# Fitting a minibinder to a DUF6924 protein

The target is a DUF6924 domain-containing protein from Paracoccaceae: MVLITDVNAMKWQELCEDSLVENEMGFRADLRFVDAQRFIGSDEETLREAFPYPEAMVIFAVDDLTLSQKGRPVLCIDPEGQAVSFRAELNEIWQVDNNLSTGNLFFEELVEECVEDGYLKPLAEF

The starting binder has 64 residues: SRKEELKRVKKLAKIAQETSSIDELLKEVEKFVKKEGLTEEETYVAFVVAEKAFKKIQQLKKNQ

This is the structural model for those sequences.
Amino acid sequence: MVLITDVNAMKWQELCEDSLVENEMGFRADLRFVDAQRFIGSDEETLREAFPYPEAMVIFAVDDLTLSQKGRPVLCIDPEGQAVSFRAELNEIWQVDNNLSTGNLFFEELVEECVEDGYLKPLAEF
Amino acid sequence: SRKEELKRVKKLAKIAQETSSIDELLKEVEKFVKKEGLTEEETYVAFVVAEKAFKKIQQLKKNQ
């Protein structure tokens, strides 16, 4: 999970800690946290170059929208650039990680089946 | 082609589901690589993908 906007270290650390909280089923995303200054203001192409497939199955980017919106919607980027990016709420990124990491769905399938209007569909509404 | 690449990933995920140890996984992936005649780059991707899938699947089984 990569920070691409300027934010204080305490707020970033709080978001990182919250992302590691397991859900009621005991699941959480397996995340690598990146707060290097060179990624601030980065576009998706820059992030794909830094975190290429297959080392990354998905790039989770934290921007101003993540930090300002209810649910803290994280930008989910396809490392291969085949599918459009989408938003997933911070407490739902484990679902993205699980489906992509297991090979249950590839990124294009996840977008087609589980994303509506640029947002991952709520779990309870499946 | 992209379609063939995605088919390969699905087969690797199936191998990861059907194996019970990392040693078994590596043997089955090696067989798959040889059977398909994968390039050196494709072979690297195959092992990374299969190992990630195996580790995640084992984690999910432990949470059951």
């Amino acid at each position: 999970m990569v920070l691409i906007t300027d934010v204080n270290a305490m707020k970033w650390q709080e978001l990182c800690e919250d992302s590691l909280v397991e859900n009621e089923m005991g699941f959480r995303a397996d995340l690598r946290f990146v707060d290097a200054q060179r990624f601030i203001g980065s576009d998706e192409e820059t992030l794909r170059e830094a975190f290429p497939y297959p080392e990354a199955m998905v790039i989770f980017a934290v921007d101003d929208l993540t930090l300002s919106q209810k649910g803290r919607p994280v930008l989910c980027i396809d490392p291969e650039g085949q599918a459009v990016s989408f938003r997933a709420e911070l407490n739902e990124i484990w679902q993205v990680d699980n489906n992509l990491s297991t090979g249950n769905l590839f990124f294009e399938e996840l977008v087609e089946e589980c994303v509506e209007d640029g947002y991952l569909k709520p779990l309870a509404e499946f | 082609s992209r379609k063939e690449e995605l088919k390969r990933v699905k087969k690797l995920a199936k191998i990861a589901q059907e194996t019970s140890s990392i040693d078994e996984l590596l043997k089955e992936v090696e067989k798959f690589v040889k059977k398909e005649g994968l390039t050196e780059e494709e072979t690297y991707v195959a092992f990374v993908v299969a190992e990630k899938a195996f580790k995640k699947i084992q984690q999910l089984k432990k949470n059951q």

The site spans loops and helices, mixing acidic side chains with hydrophobic patches. Binder helix 1 lies by the target's Phe106, Glu80, Glu108 and Glu109, while helix 3 runs from the target's Pro54 past Thr102 to Phe27. All structures and outcomes here are computed predictions, not laboratory measurements. Each round mutates the current lead, the best design so far.

## Around the target's Phe106 and Pro54

Problem, round 1: What does L6Y/K10H/V48R do to the starting binder?

Solution: The modelled interaction gets much weaker. Binder Leu6 and Lys10 originally rest on the target's Phe106, Lys10 pairs with target Glu109, and Val48 meets target Pro54. The variant cannot be placed reliably, so its contacts offer no explanation.

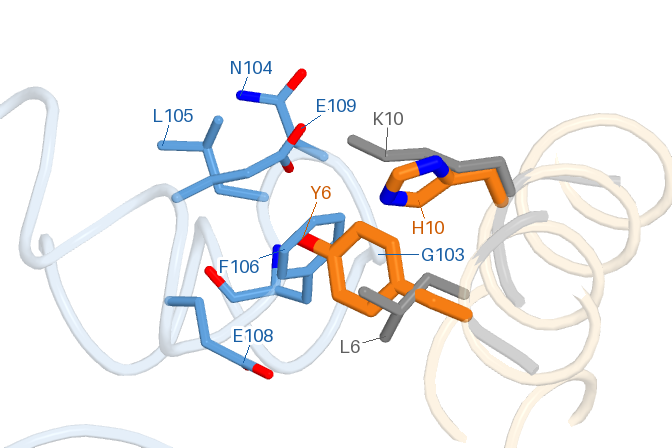
L6Y/K10H overlaid on the earlier pose near target Phe106 and Glu109, with old side chains gray, new ones orange and target residues blue. Throughout, dashed lines are the polar contacts of just the one model drawn; a bond that most other predictions lack is treated as absent in the text.

Problem, round 2: How does V48L/I57T/Q59S fare in helix 3?

Solution: Predicted binding weakens. Leu48 still meets the target's Pro54, but Thr57 only grazes target Thr102, where isoleucine packs, and Ser59 has no stable partner. Binder Tyr44 and Val45 also lose contacts, suggesting a looser fit.

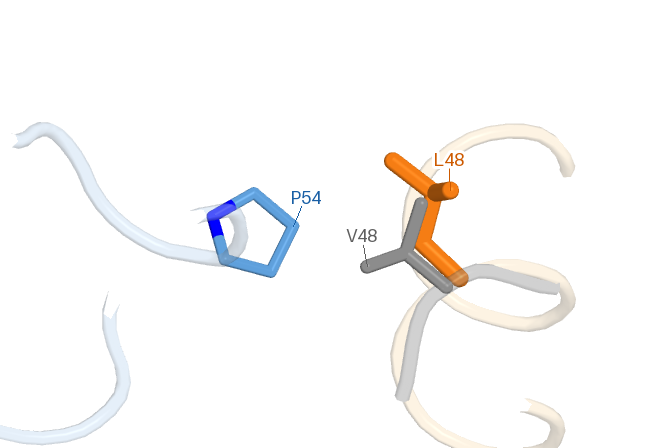
V48L beside the target's Pro54.

Problem, round 3: What happens with L6Q/K10R in helix 1?

Solution: The modelled interaction gets stronger, making this the current lead. Gln6 keeps leucine's contact with the target's Phe106 and adds a hydrogen bond to its Glu108. Arg10, like lysine, meets target Phe106 and Glu109, though a backbone bond to Asn104 goes. The new hydrogen bond may help, but neither mutation is tested alone.

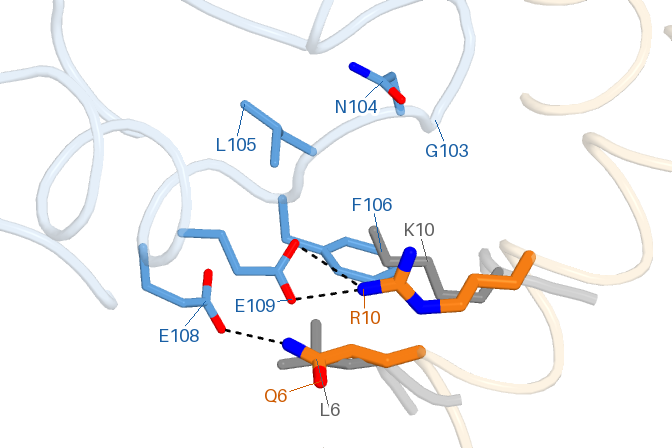
L6Q/K10R near the target's Phe106, Glu108 and Glu109.

## Around the target's Glu80 and Thr102

Problem, round 4: Where does E5R/K56Q take the design?

Solution: Computed binding falls sharply. Arg5 replaces a like-charge encounter with the target's Glu80 with a salt bridge and leans on its Tyr53. However, Gln56 gives up lysine's salt bridges to target Asp30 and Asp97, hydrogen bonding to Asp97 instead. In this pose, the loss may outweigh the gain.

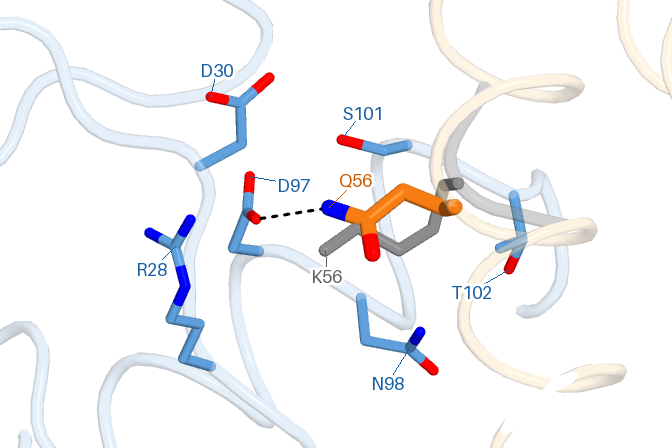
K56Q among the target's Asp30, Asp97, Asn98 and Thr102.

Problem, round 5: What comes of E5R/A13R/D23E?

Solution: The result is a weaker modelled interaction. Arg5 again pairs with target Glu80. Where Ala13 only brushes the surface, Arg13 hydrogen bonds to the target's Thr102 backbone and Asn104. Binder position 23, in helix 2, makes no lasting contact. Although binder Tyr44 stops packing against target Glu55, the contacts do not clearly explain the decline.

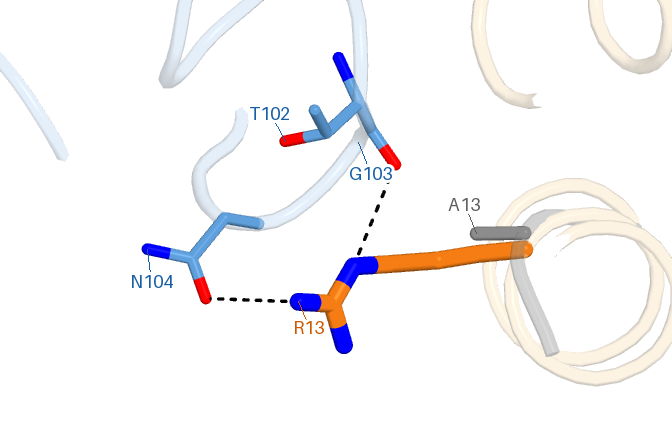
A13R beside the target's Thr102, Gly103 and Asn104.

Problem, round 6: And E5R/A13R on its own?

Solution: Predicted binding is again weaker than the current lead's, so the drop does not require D23E. Arg5 bridges to target Glu80 and Arg13 lies along target Thr102 to Asn104. Binder Tyr44 and Lys52 both lose packing against target Glu55, a possible cost.

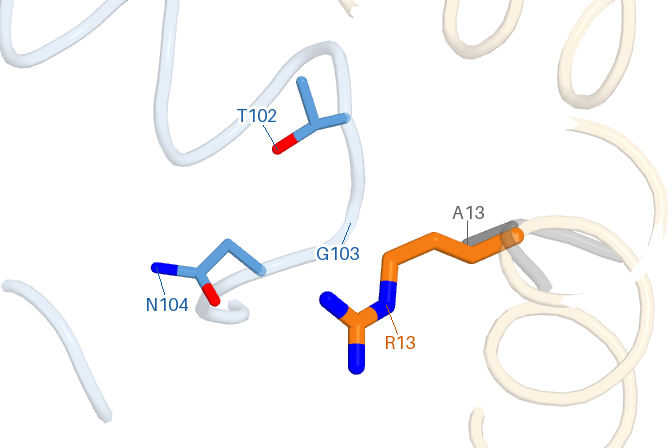
A13R with the target's Thr102 to Asn104 stretch.

Problem, round 7: How does helix 3 respond to K52R/K55R/K56R?

Solution: The computed interaction weakens. Arg52 adds a bond to the target's Pro54 backbone, but Arg55 loses a faint touch on its Asp30, and Arg56 lacks lysine's salt bridge to that same aspartate. Charge is unchanged, so side-chain shape probably matters.

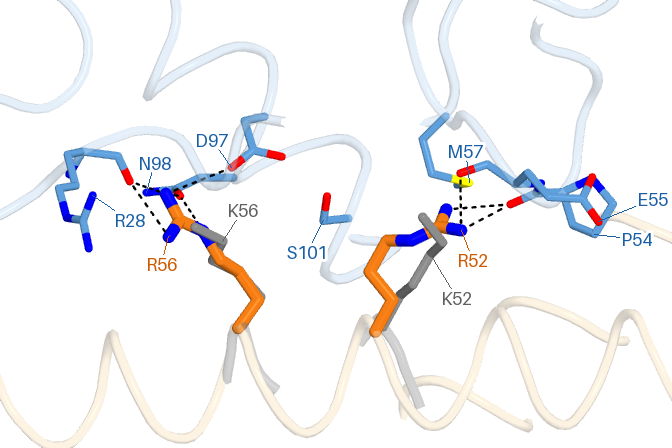
K52R/K56R near the target's Pro54, Glu55, Asp97 and Asn98.

## The target's Phe106 and its acidic neighbours

Problem, round 8: What is the effect of R2M/V9L/R10M?

Solution: Modelled binding becomes far weaker, with no dependable placement for the variant. In the current lead, Arg2 pairs with target Glu80 and Glu108, Val9 touches target Phe106, and Arg10 pairs with target Glu109. Methionine cannot form salt bridges, a plausible cause, though V9L may contribute.

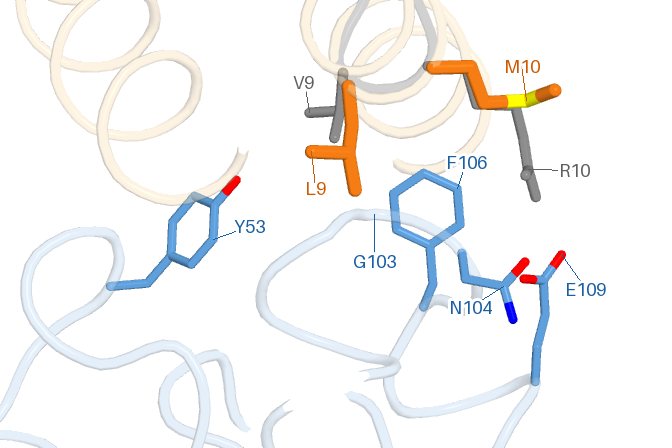
V9L/R10M overlaid on the earlier pose near target Phe106 and Glu109.

Problem, round 9: What about Q6D/K27R?

Solution: Predicted affinity drops steeply. Asp6 still touches the target's Phe106, but puts a negative charge beside its Glu108, where glutamine makes a hydrogen bond. Binder position 27 has no stable target contact either way, so repulsion is the likelier explanation.

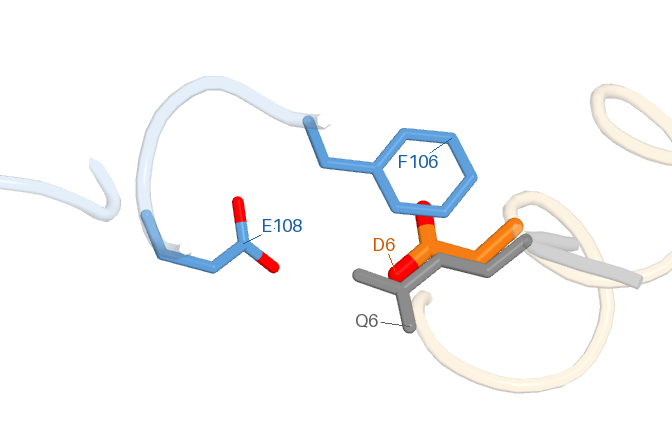
Q6D beside the target's Phe106 and Glu108.

## From the target's Pro54 to Phe27

Problem, round 10: How does Q6Y/V45W/V49I compare?

Solution: The modelled interaction is much weaker. Tyr6 preserves glutamine's contacts, and Ile49 extends valine's reach from target Met57 to Tyr53 and Pro54. Yet Trp45 loses target Tyr53, and binder Tyr44 leaves target Pro54. The added bulk may fit poorly.

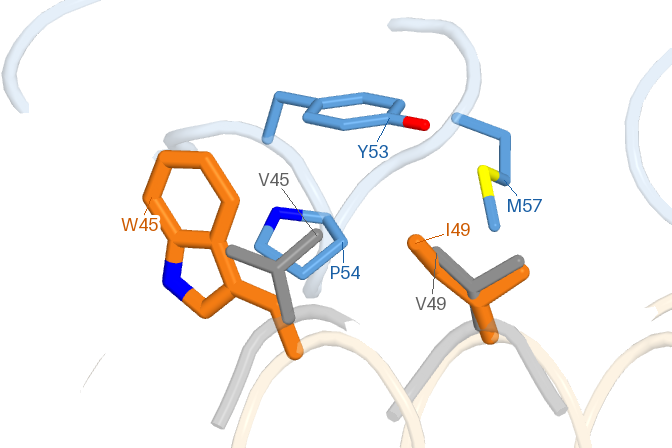
V45W/V49I by the target's Tyr53, Pro54 and Met57.

Problem, round 11: What follows from R10M/Q59R?

Solution: Computed binding weakens greatly. Arg59 turns a glancing contact into salt bridges with target Glu22 and Asp30, though it sits near the target's positive Arg28. The binder shifts, Met10 exchanges target Phe106 and Glu109 for Gly103, and binder Gln6 and Val9 lose contacts too. The new bridges apparently cannot offset the disturbance to helix 1.

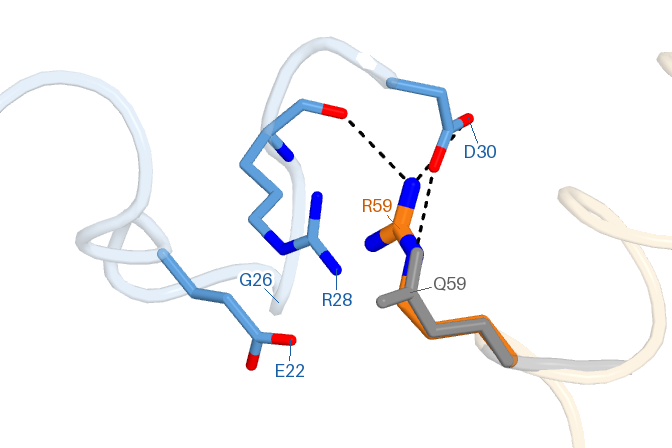
Q59R near target Glu22, Arg28 and Asp30, with the old binder overlaid on the new pose.

Problem, round 12: What does R2K/V9I/L60F change?

Solution: Predicted binding holds about level, and the current lead stays. Lys2 keeps the bridge to target Glu80 but loses Glu108. Ile9 meets target Phe106 as valine does, while Phe60 retains target Phe27 and adds Asn98. Gains and losses may cancel.

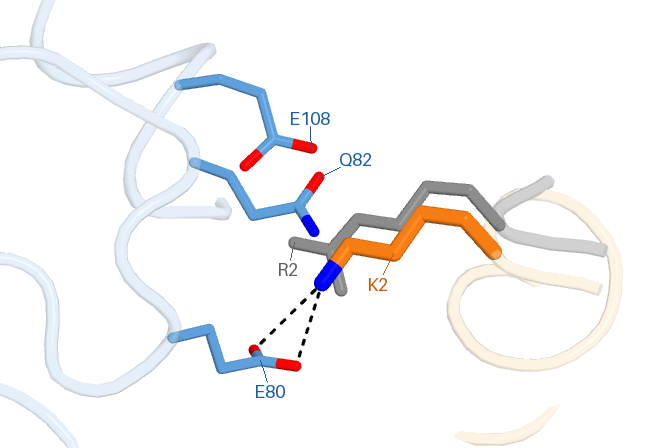
R2K near the target's Glu80, Gln82 and Glu108.

Problem, round 13: How does R2H/Y44E/V45L turn out?

Solution: The modelled interaction gets weaker. His2 hydrogen bonds to target Glu108 but lacks arginine's salt bridges. Glu44 abandons tyrosine's hold on target Pro54 and Glu55, and Leu45 only skims target Tyr53 and Pro54, where valine packs. Either helix could account for the decline.

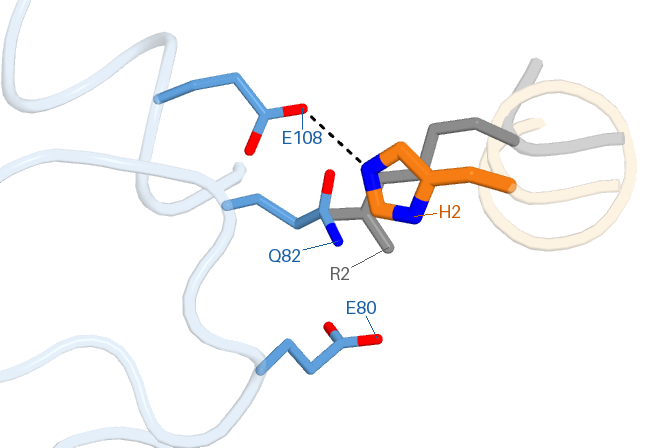
R2H beside the target's Glu80, Gln82 and Glu108.

## Both helices around the target's Thr102

Problem, round 14: What happens when E5R/A13R/K56Q come together?

Solution: Predicted binding strengthens, and this becomes the current lead. The binder shifts, with Arg5 pairing with target Glu80 and Arg13 hydrogen bonding to target Thr102 and Asn104. Gln56 drops lysine's salt bridges and also bonds to Thr102, while binder Lys52 takes over target Asp30. Binder Glu41 replaces Tyr44 against target Pro54.

The pairs in rounds 4 and 6 both lose ground, so A13R and K56Q each help here only with the other present, perhaps by supporting the new pose.

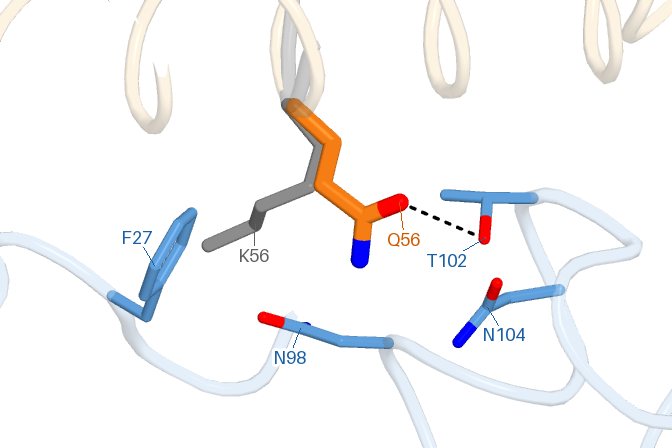
K56Q near target Phe27 and Thr102, with the old binder overlaid on the new pose.

Problem, round 15: Where does V9I/K34E/L60I leave things?

Solution: A stronger modelled interaction makes this the current lead. Ile9 keeps valine's contact with target Phe106, binder position 34 still has no lasting partner, and Ile60 only brushes target Phe27, where leucine packs. Binder Val49 gains target Thr102, but the contacts do not reveal which mutation helps.

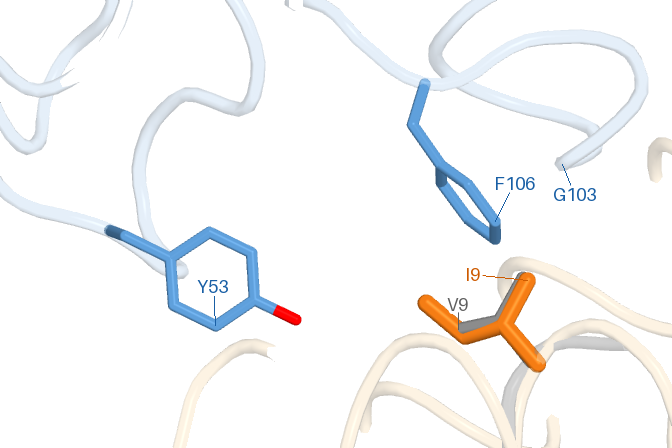
V9I near the target's Tyr53, Gly103 and Phe106.

Problem, round 16: What does R5Y/Q6F/Q56H do?

Solution: The computed interaction gets far weaker. Tyr5 keeps target Tyr53 but loses the salt bridge to Glu80, which binder Arg2 also loses. Phe6 keeps target Phe106 but cannot hydrogen bond to Glu108, and His56 bonds to target Asn98 instead of Thr102. Extra packing seems a poor substitute for these polar contacts.

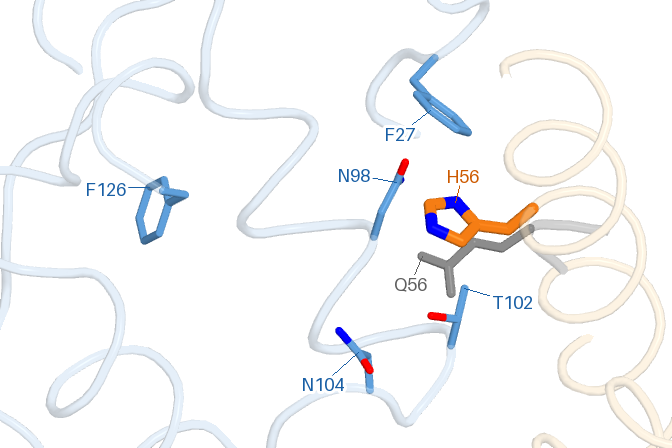
Q56H among the target's Phe27, Asn98 and Thr102.

## The whole interface

The best design comes from round 15 and carries E5R/L6Q/V9I/K10R/A13R/K34E/K56Q/L60I: SRKERQKRIRKLRKIAQETSSIDELLKEVEKFVEKEGLTEEETYVAFVVAEKAFKQIQQIKKNQ

Its interface is confidently modelled, and its predicted binding is far stronger than the starting binder's.

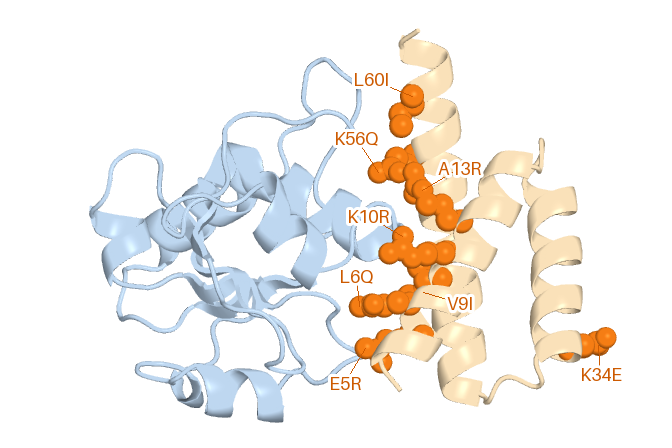
The final complex, with the target pale blue, the binder pale orange and mutated side chains as orange spheres.

On helix 1, the predictions favor positive side chains facing the target's acids: Arg2 at Asp78, Glu80 and Glu108, Arg5 at Glu80, and Arg10 at Glu109. Beside target Phe106, they favor a neutral hydrogen bond donor, binder Gln6, and a branched hydrophobic residue at position 9.

On helix 3, they favor compact Val45 against target Pro54, small Val49 and Ala53 against target Thr102, and positive Lys52 at target Asp30. The binder's polar Gln59 and Asn63 hold the target's Met25 backbone. Binder Arg13 and Gln56 bond to target Thr102 from separate helices and are favored as a set with Arg5.

The predictions disfavor an acid at binder position 6. Variants with aromatics there, methionine at 10, or larger residues at 45 or 48 also fare worse, though each carries other mutations that may share the blame.